# A helical minibinder on ribonuclease P protein subunit p14

The starting design was a 75-residue minibinder that laid two helices, joined by a short loop, across its target, ribonuclease P protein subunit p14. Every structure and binding outcome here was computed, and none was measured.

Target sequence: MPAPSATYERVVYKNPSEHHYMKVCLEFQEHSTGLTAAQFKQLLVLALKDLFGEVGAALPLDVLTYEEKSLSAILRIGSSGLAKLWSSLTLLGSYKGKKCAFRVIQVSPFLLALSGNSRELVLD

Starting binder: GSSSASAAEERRRIIQFAINLLRQQKNDLSQGDYSEEEKEDFMRTYEEVLRELKEMIEELEEEEEEEEEERRRRQ

Structure prediction before any mutation:
């Protein structure tokens, strides 16, 4: 019995990457508020949960780098979760009663494209 | 006192607002000092994200229309 096989035309996906990387910073309207890396991660998860509930909160999300002085980070998310992440961050307007907003600086399926320093992988 | 249809309408409005903000971010990013390849990569990703968000909008609009029609059938 012949099964369906490779006689079909191959489908070429335009973006086969498993992950996307996003360079972001968090800006407060008033004077800057300090956030630890853990607090920064919690804010990202909260933003996802506020818009997408438990599905958003469960998305695999990594903070690859975090600079506390500038409140900036490089994030990694599965490609299927990128729309949820980006929209959730864009909609965030406050943290603990203080007005703030994320600024998305760069988005790419390739980590090296974001840093401009192709040899340096900031994974601390 | 809003109706029982407010949940879908509220989420649709929120996602539409996100789409509007994404368009503003696109303008800012396109004016940055980026290579042609970086801009193309960003635009491809942006278009995919925007398409997915618009599909969510359409699904919510259908829910709103169904809820509104059920209300008309009842009174």
């Amino acid at each position: 019995m012949p099964a369906p096989s490779a006689t079909y035309e191959r489908v070429v996906y335009k973006n086969p990457s498993e992950h996307h990387y996003m360079k972001v910073c968090l800006e407060f309207q008033e004077h800057s508020t300090g956030l630890t890396a853990a607090q920064f991660k919690q804010l990202l998860v909260l933003a996802l949960k506020d818009l997408f509930g438990e599905v958003g909160a469960a998305l695999p999300l990594d903070v690859l780098t975090y600079e506390e002085k500038s409140l900036s980070a490089i994030l990694r998310i599965g490609s299927s979760g990128l729309a949820k992440l980006w929209s959730s961050l864009t909609l965030l307007g406050s943290y603990k009663g203080k007005k703030c907003a994320f600024r998305v600086i760069q988005v790419s399926p390739f980590l090296l494209a974001l840093s401009g320093n192709s040899r340096e992988l900031v994974l601390d | 006192g809003s109706s029982s249809a407010s949940a879908a309408e509220e989420r649709r409005r929120i996602i539409q607002f996100a789409i509007n903000l994404l368009r503003q971010q696109k303008n800012d990013l396109s004016q940055g000092d980026y290579s042609e390849e970086e801009k193309e990569d960003f635009m491809r990703t942006y278009e995919e994200v925007l398409r997915e968000l618009k599909e969510m909008i359409e699904e919510l609009e259908e829910e709103e229309e169904e809820e509104e029609e059920e209300r008309r059938r009842r009174q």

The binder's first helix ran from target Leu51 past Leu91 and Thr90 to Trp86. In the loop, binder Tyr34 hydrogen-bonded to the backbone of target Ile105, on a strand. The second helix returned over target Pro109, Trp86 and Ala83 to Phe52. Each step mutated the baseline, meaning the best binder up to that point.

## The helices over the target's helical face

Step 1 changed Arg11 to Met and Ile14 to Gly, both in the first helix, and the resulting binder was predicted to outperform the start by a wide margin. Arg11 had hydrogen-bonded to the backbone of target Leu51, whereas Met11 lay against target Phe52. Gly14 gave up most of the isoleucine's contact with target Leu51 and Leu91, but binder Ile15 now reached target Leu51 and Phe52. Removing a branched side chain may have let the helix settle onto this hydrophobic patch, though neither mutation was tested alone. Both were carried forward.

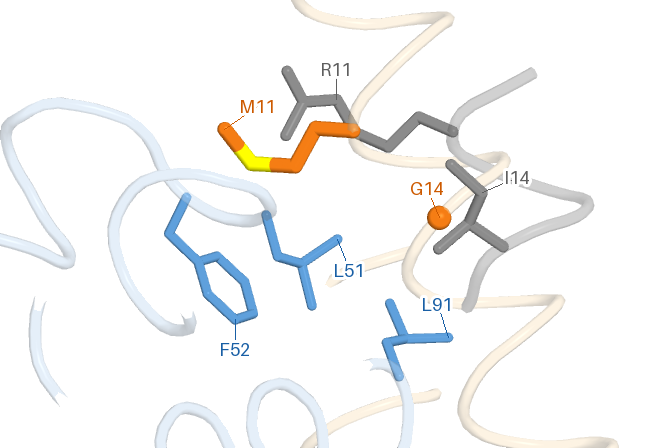
Arg11 to Met and Ile14 to Gly beside target Leu51, Phe52 and Leu91, with old side chains gray, new ones orange and target residues blue. Only one of the repeated predictions is pictured each time, with dashes for its possible hydrogen bonds; the text follows the consensus of the predictions, so the two can differ.

Step 2 paired Leu21 to Met with Val49 to Leu, and the computed verdict was a badly impaired binder. Leu21, in the first helix, had rested on target Thr90 and Leu91, and Val49, in the second, on target Leu82, Ala83 and Trp86. The variant could not be placed reliably. Both replacements were hydrophobic, so the trouble was probably length or shape.

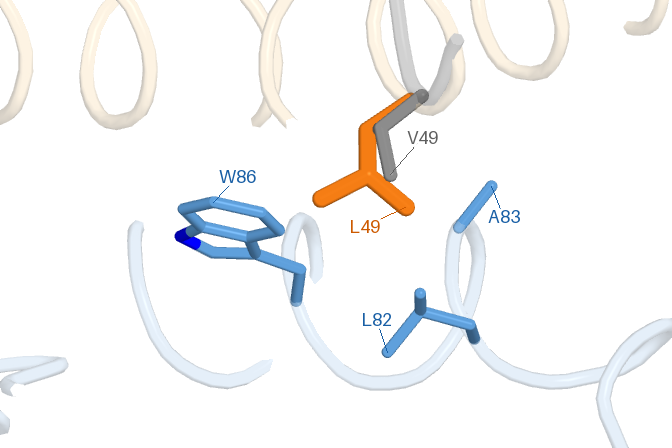
Val49 to Leu, overlaid on the earlier pose, with target Leu82, Ala83 and Trp86.

With Ile19 to Leu and Thr45 to Ile in step 3, predicted binding fell sharply. Ile19 had made no lasting contact from the first helix, while Thr45, in the second, had leaned on target Val107. No dependable pose emerged, and the old contacts did not explain so large a loss.

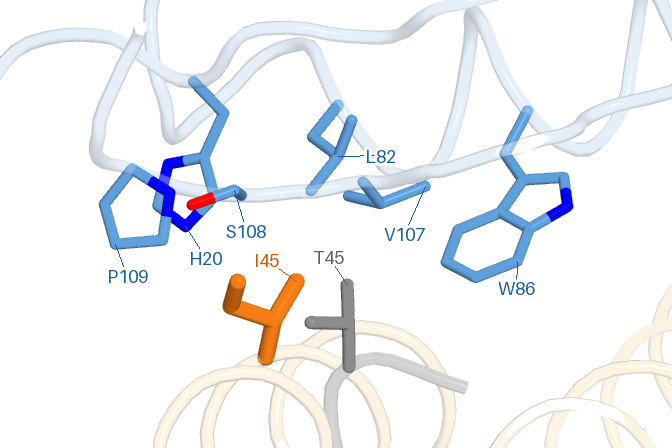
Thr45 to Ile among target His20, Trp86 and Val107.

The binder bearing Ile15 to Met and Glu52 to Leu, step 4, was predicted to fall far short of the baseline. Ile15 had covered target Leu51 and Phe52, and binder Glu52 had lain against target Ala83. The new placement was uncertain. Flexible methionine may have fitted the patch less well, or leucine may have been a poor substitute for a side chain with a water-seeking tip.

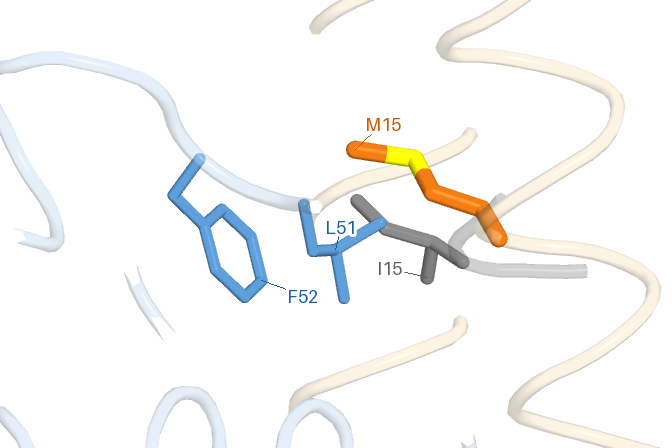
Ile15 to Met, overlaid on the earlier pose, with target Leu51 and Phe52.

Step 5 combined Glu38 to Asp, Glu52 to Phe and Leu53 to Lys in the second helix, and was modelled as a much poorer binder. Glu38 had only grazed target Gln106, but Glu52 and Leu53 had both met target Ala83, with Leu53 also on target Ser87. Such small residues let a helix come close, perhaps too close for a ring or a buried charge, but there was no trustworthy pose to check.

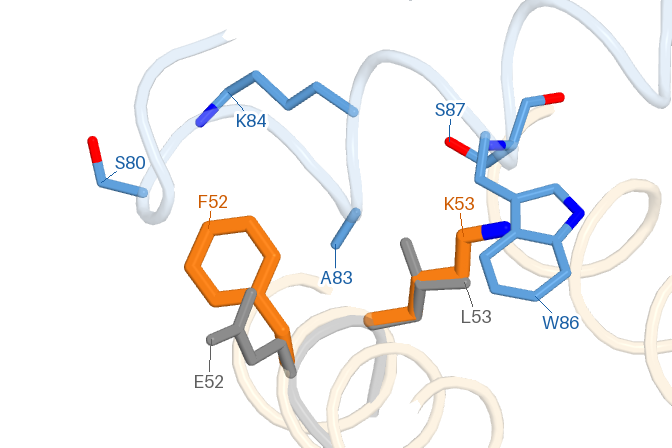
Leu53 to Lys and Glu52 to Phe, overlaid on the earlier pose, near target Ala83, Lys84 and Ser87.

With Met11 to Trp and Leu21 to Tyr in step 6, expected binding dropped steeply. Large rings replaced the side chains that had met target Phe52 and the target Thr90 and Leu91 pair, respectively, and the binder found no clear seat. Either ring might have propped the first helix off the surface.

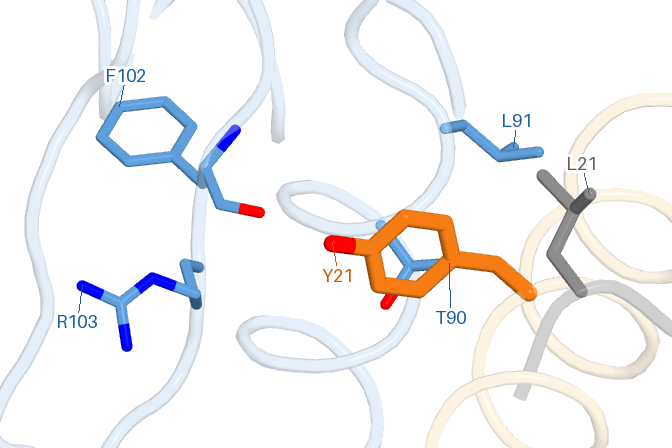
Leu21 to Tyr, overlaid on the earlier pose, near target Thr90, Leu91 and Phe102.

## Target Trp86 and the neighbouring strands

The binder bearing Asp41 to Glu and Glu48 to Met, step 7, was predicted to outperform the baseline. Neither second-helix position had held a steady contact in that design. Glu41, longer by one methylene, now lay against target Ser108 and Pro109, while Met48 brushed target His20 and Leu82. Extra reach at 41 was a plausible cause, as was removing a charge near a leucine at 48. Both mutations joined the baseline.

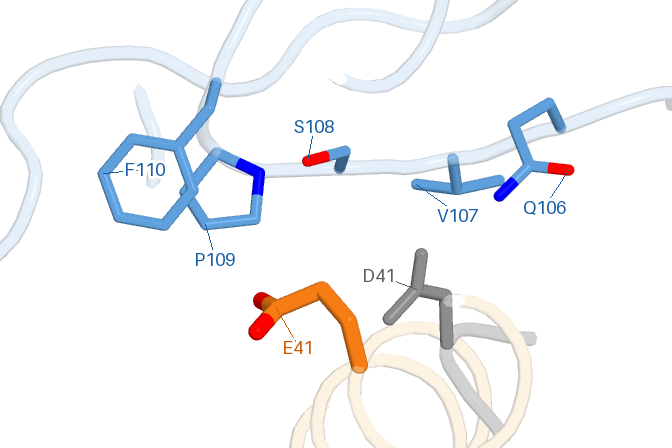
Asp41 to Glu beside target Val107, Ser108 and Pro109.

Step 8 brought Gly14 to Leu, Leu22 to Ile and Glu58 to Arg, and the computed verdict was a greatly weakened binder. Gly14 had skimmed target Leu51 and Leu91, Leu22 had pressed on target Trp86 from the first helix, and Glu58 had no regular partner. The variant had no convincing pose. Bulk at 14 or altered branching at 22 could have disturbed the fit.

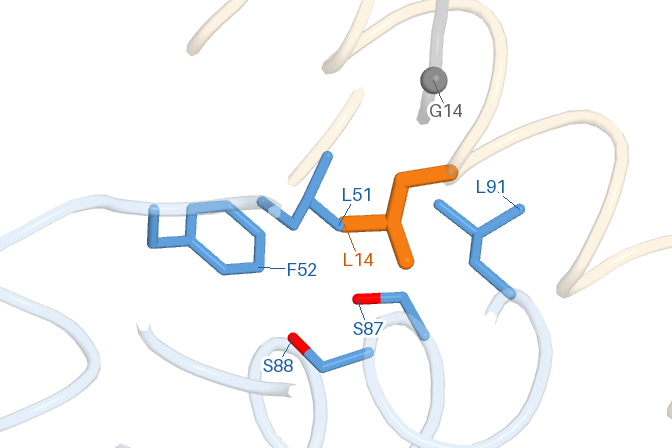
Gly14 to Leu, overlaid on the earlier pose, near target Leu51, Phe52 and Leu91.

With Leu22 to Trp, Thr45 to His and Met56 to Ile in step 9, predicted binding went far down. The original residues had all been in contact: Leu22 with target Trp86, Thr45 with target Val107, and Met56 with target Phe52 and Lys84. The new complex was poorly defined. The rings may have crowded its centre, or isoleucine may have lacked methionine's reach.

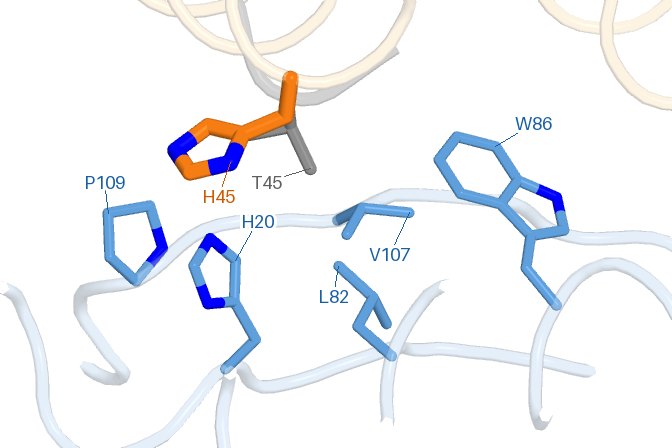
Thr45 to His, overlaid on the earlier pose, among target His20, Trp86 and Val107.

In step 10, the binder bearing Thr45 to Tyr and Met48 to His heavily underperformed the baseline in the prediction. These positions, a helical turn apart, had faced target Val107 and, loosely, His20 and Leu82. Adjacent rings may have been too much for that space, although no reliable pose was available to show it.

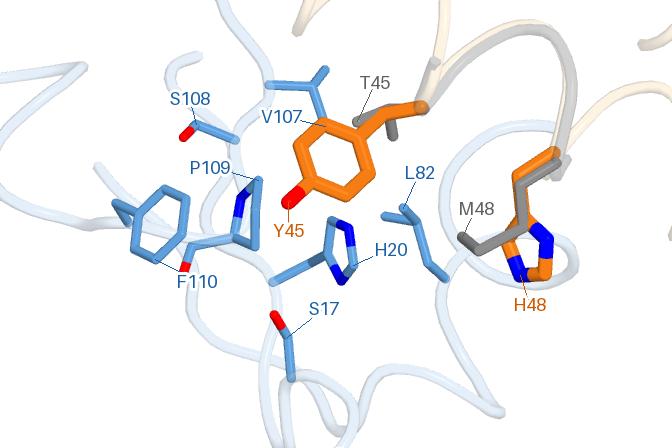
Thr45 to Tyr and Met48 to His, overlaid on the earlier pose, near target His20, Leu82 and Val107.

Step 11 made Ala5 to Leu, Phe42 to Met and Lys54 to Glu, and the computed verdict was an improved binder. Met42, in the second helix, kept the phenylalanine's contacts with target Trp86 and Val107 and added Gln106. Binder Glu41 gained a hydrogen bond to target Ser108 and binder Tyr46 settled on target Trp86, while binder Gln25 lost its hydrogen bonds to target Trp86 and Thr90. A pliable methionine may have let the helix fit the strand better. Positions 5 and 54 had no steady contacts before or after, but indirect effects could not be excluded. All three mutations were kept.

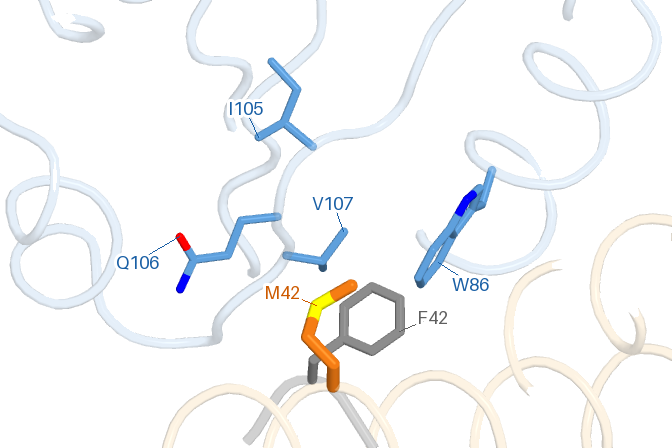
Phe42 to Met with target Trp86, Gln106 and Val107.

With Met11 to Arg, Thr45 to Ile and Glu65 to Ala in step 12, predicted binding stayed about level, and the baseline was retained. Arg11 recovered its hydrogen bond to the backbone of target Leu51 while still lying on Phe52, as its long aliphatic stem allows. Ile45 kept target Val107 and traded Trp86 for His20, and position 65 remained out of contact. In hindsight, methionine at 11 looked dispensable, and Ile45 alone seemed an unlikely explanation for step 3.

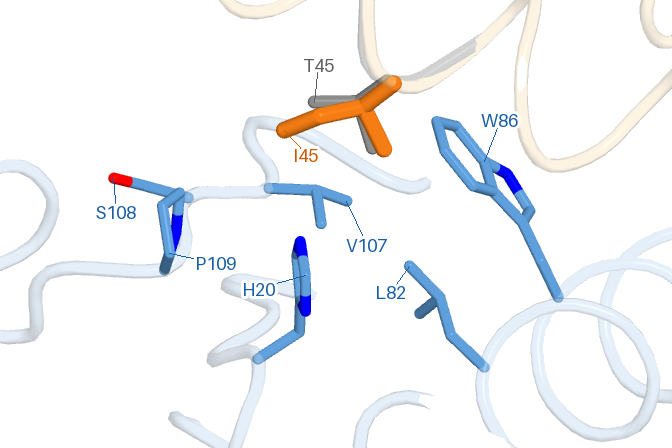
Thr45 to Ile with target His20, Trp86 and Val107.

The binder bearing Glu10 to Arg and Leu22 to Ile, step 13, was predicted to underperform the baseline. Position 10, in the first helix, had no steady partner in either form. Ile22 stayed on target Trp86 and added Thr90, and binder Gln25 regained its hydrogen bond to that tryptophan. These gains did not explain the decline, which might have reflected isoleucine's weaker preference for helices or the charge reversal.

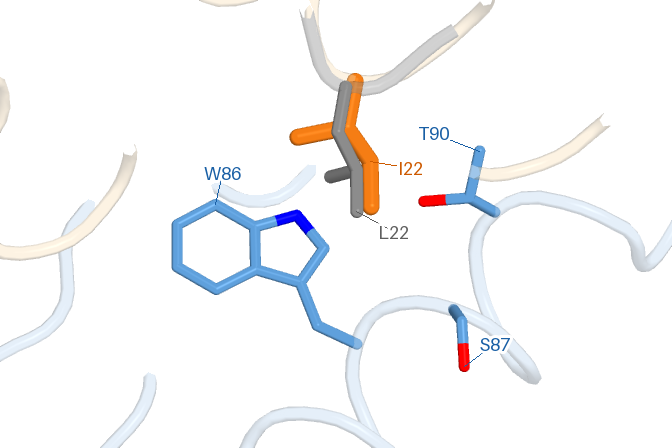
Leu22 to Ile beside target Trp86, Ser87 and Thr90.

Step 14 took Glu10 to Arg and Leu22 to Ile together with Glu63 to Met, and the modelled verdict was an impaired binder. Position 63, far along the second helix, engaged the target neither before nor after. The contacts changed as in step 13, so the methionine evidently offered no rescue.

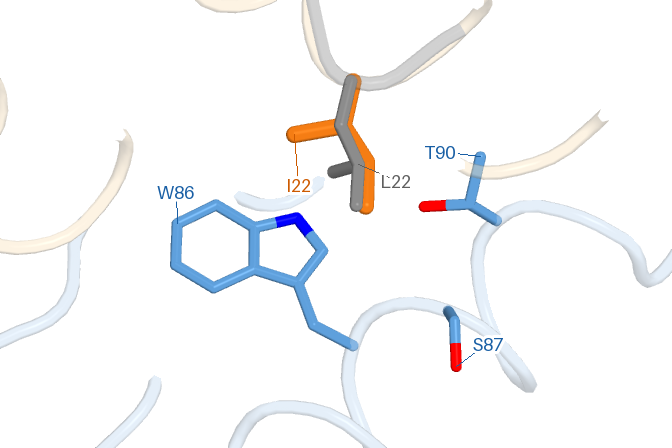
Leu22 to Ile in this variant, with target Trp86, Ser87 and Thr90.

With Glu41 to His and Glu52 to Ile in step 15, expected binding fell a long way. His41 lost the glutamate's hydrogen bond and packing with target Ser108 and only grazed Val107. Ile52 still met target Ala83, and binder Leu22 picked up target Thr90. A carboxylate is a good acceptor for serine, so its loss was the likelier cause, though every variant replacing binder Glu52 had also fared poorly.

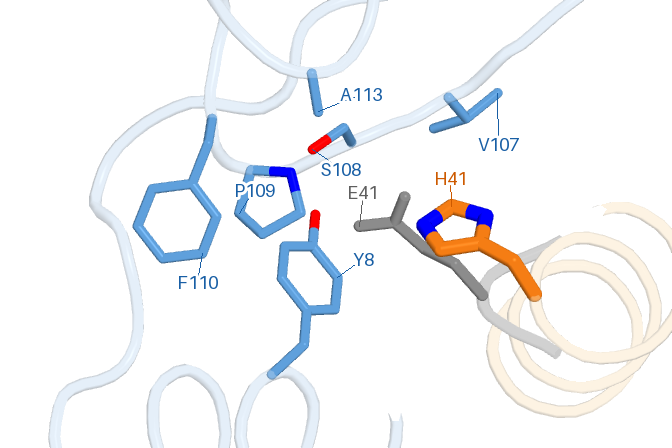
Glu41 to His near target Val107, Ser108 and Pro109.

The binder bearing Thr45 to Ile and Glu47 to Asp, step 16, was predicted to perform much like the baseline and was not adopted. Ile45 again held target Val107 and exchanged Trp86 for His20, while position 47 stayed unengaged. Threonine and isoleucine both branch at the beta carbon, suggesting that shape mattered more here than the hydroxyl.

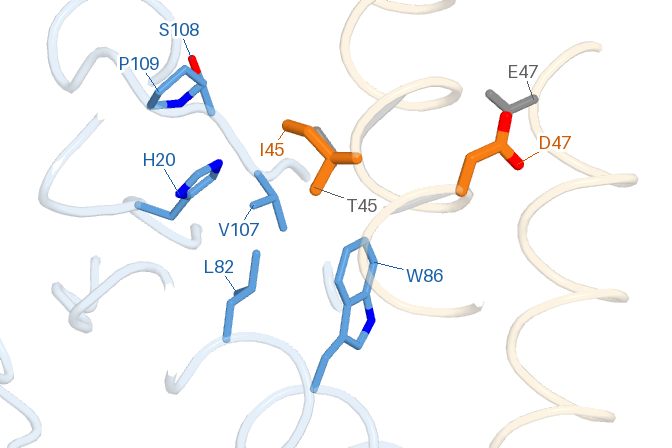
Thr45 to Ile and Glu47 to Asp, with target His20, Trp86 and Val107.

## The first helix from target Leu51 to Thr90

Step 17 changed Gly14 to Lys and Gln25 to Arg, and the computed verdict was a roughly equivalent binder, leaving the baseline in place. Lys14 lay along target Leu51 and hydrogen-bonded to the backbone of target Asp50. Arg25 brushed target Thr90 and Phe102, where glutamine had brushed Trp86 and Thr90, and binder Met56 lost target Lys84. Position 14 could apparently accept a long, flexible side chain, though the pair brought no net benefit.

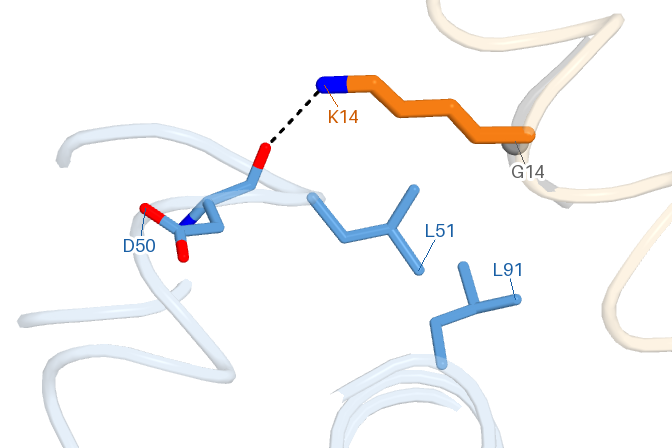
Gly14 to Lys with target Asp50, Leu51 and Leu91.

With Leu21 to Gln and Leu22 to Val in step 18, predicted binding went down severely. Gln21 kept target Thr90 and hydrogen-bonded to target Trp86, which Val22 still touched, but the binder shifted. Its Met11 gained target Leu51, its Phe17 met target Thr90, and its Gly14 backbone hydrogen-bonded to that threonine. Meanwhile binder Ile15 came off target Leu51 and Phe52, and binder Ala18 left target Leu91. The new polar bonds seemingly could not repay the loss of the original hydrophobic fit.

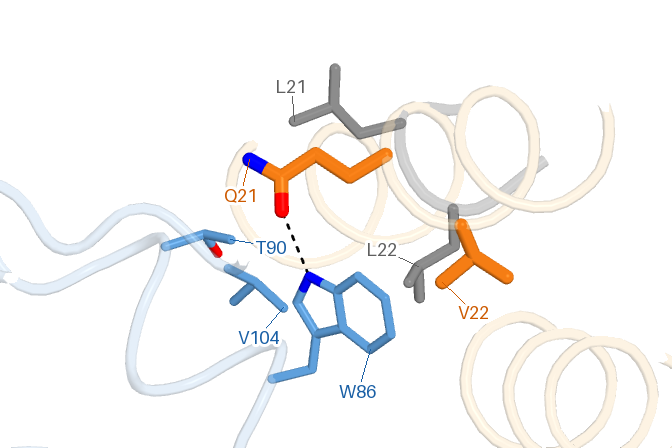
Leu21 to Gln and Leu22 to Val, with the old binder overlaid on the new pose, near target Trp86, Thr90 and Val104.

The binder bearing Gly14 to Val and Phe17 to Trp, step 19, was predicted to underperform the baseline. Val14 made firmer contact with target Leu51, and Trp17 sat on target Leu91 as phenylalanine had. The contacts gave no clear reason, though a rigid branch or a larger ring may have fitted awkwardly.

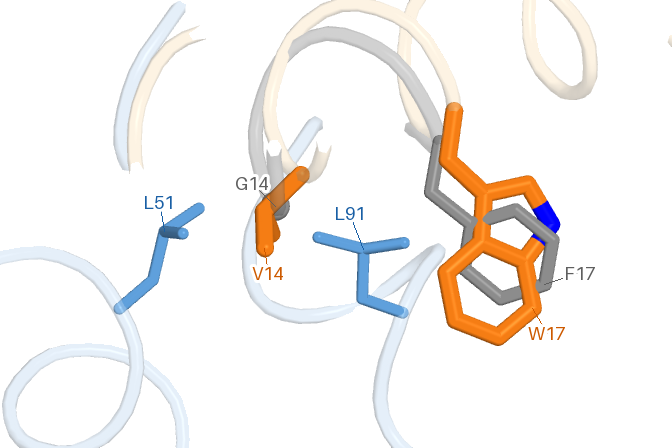
Gly14 to Val and Phe17 to Trp with target Leu51 and Leu91.

## The interface as a whole

The best design came from step 11 and was predicted to bind far better than the start, with a confidently modelled interface. It carried Ala5 to Leu, Arg11 to Met, Ile14 to Gly, Asp41 to Glu, Phe42 to Met, Glu48 to Met and Lys54 to Glu.

Final binder: GSSSLSAAEEMRRGIQFAINLLRQQKNDLSQGDYSEEEKEEMMRTYEMVLRELEEMIEELEEEEEEEEEERRRRQ

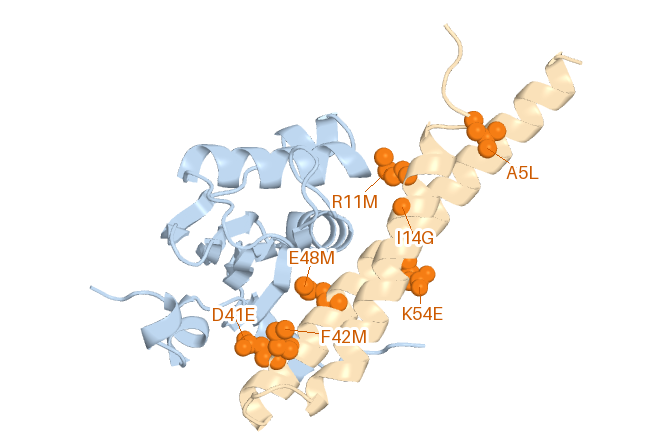
The final complex, with the target pale blue, the binder pale orange and side chains that differ from the start as orange spheres.

The predictions favored moderately sized, mostly hydrophobic side chains around target Trp86, supplied by binder Leu22, Met42, Thr45 and Val49, with Tyr46 alongside. Along the first helix, they favored Ile15 on target Leu51 and Phe52, Phe17 and Ala18 on target Leu91, and Leu21 on target Thr90. Binder Glu52, Leu53 and Met56 covered the surface around target Ala83 and Lys84. At the strand, the preferred contacts were polar, with binder Tyr34 bonded to the backbone of target Ile105 and binder Glu41 to target Ser108.

The models tolerated Met or Arg at binder position 11, Gly or Lys at 14, and Thr or Ile at 45. They disfavored variants with rings at 21, 22 or 45, beta-branching at 22, Leu or Val at 14, or replacements for Glu41 or Glu52. Because mutations always came in groups, these assignments remained inferences. Overall, the predictions favored preserving a close hydrophobic fit and extending it toward the strand over adding bulk or hydrogen bonds at its centre.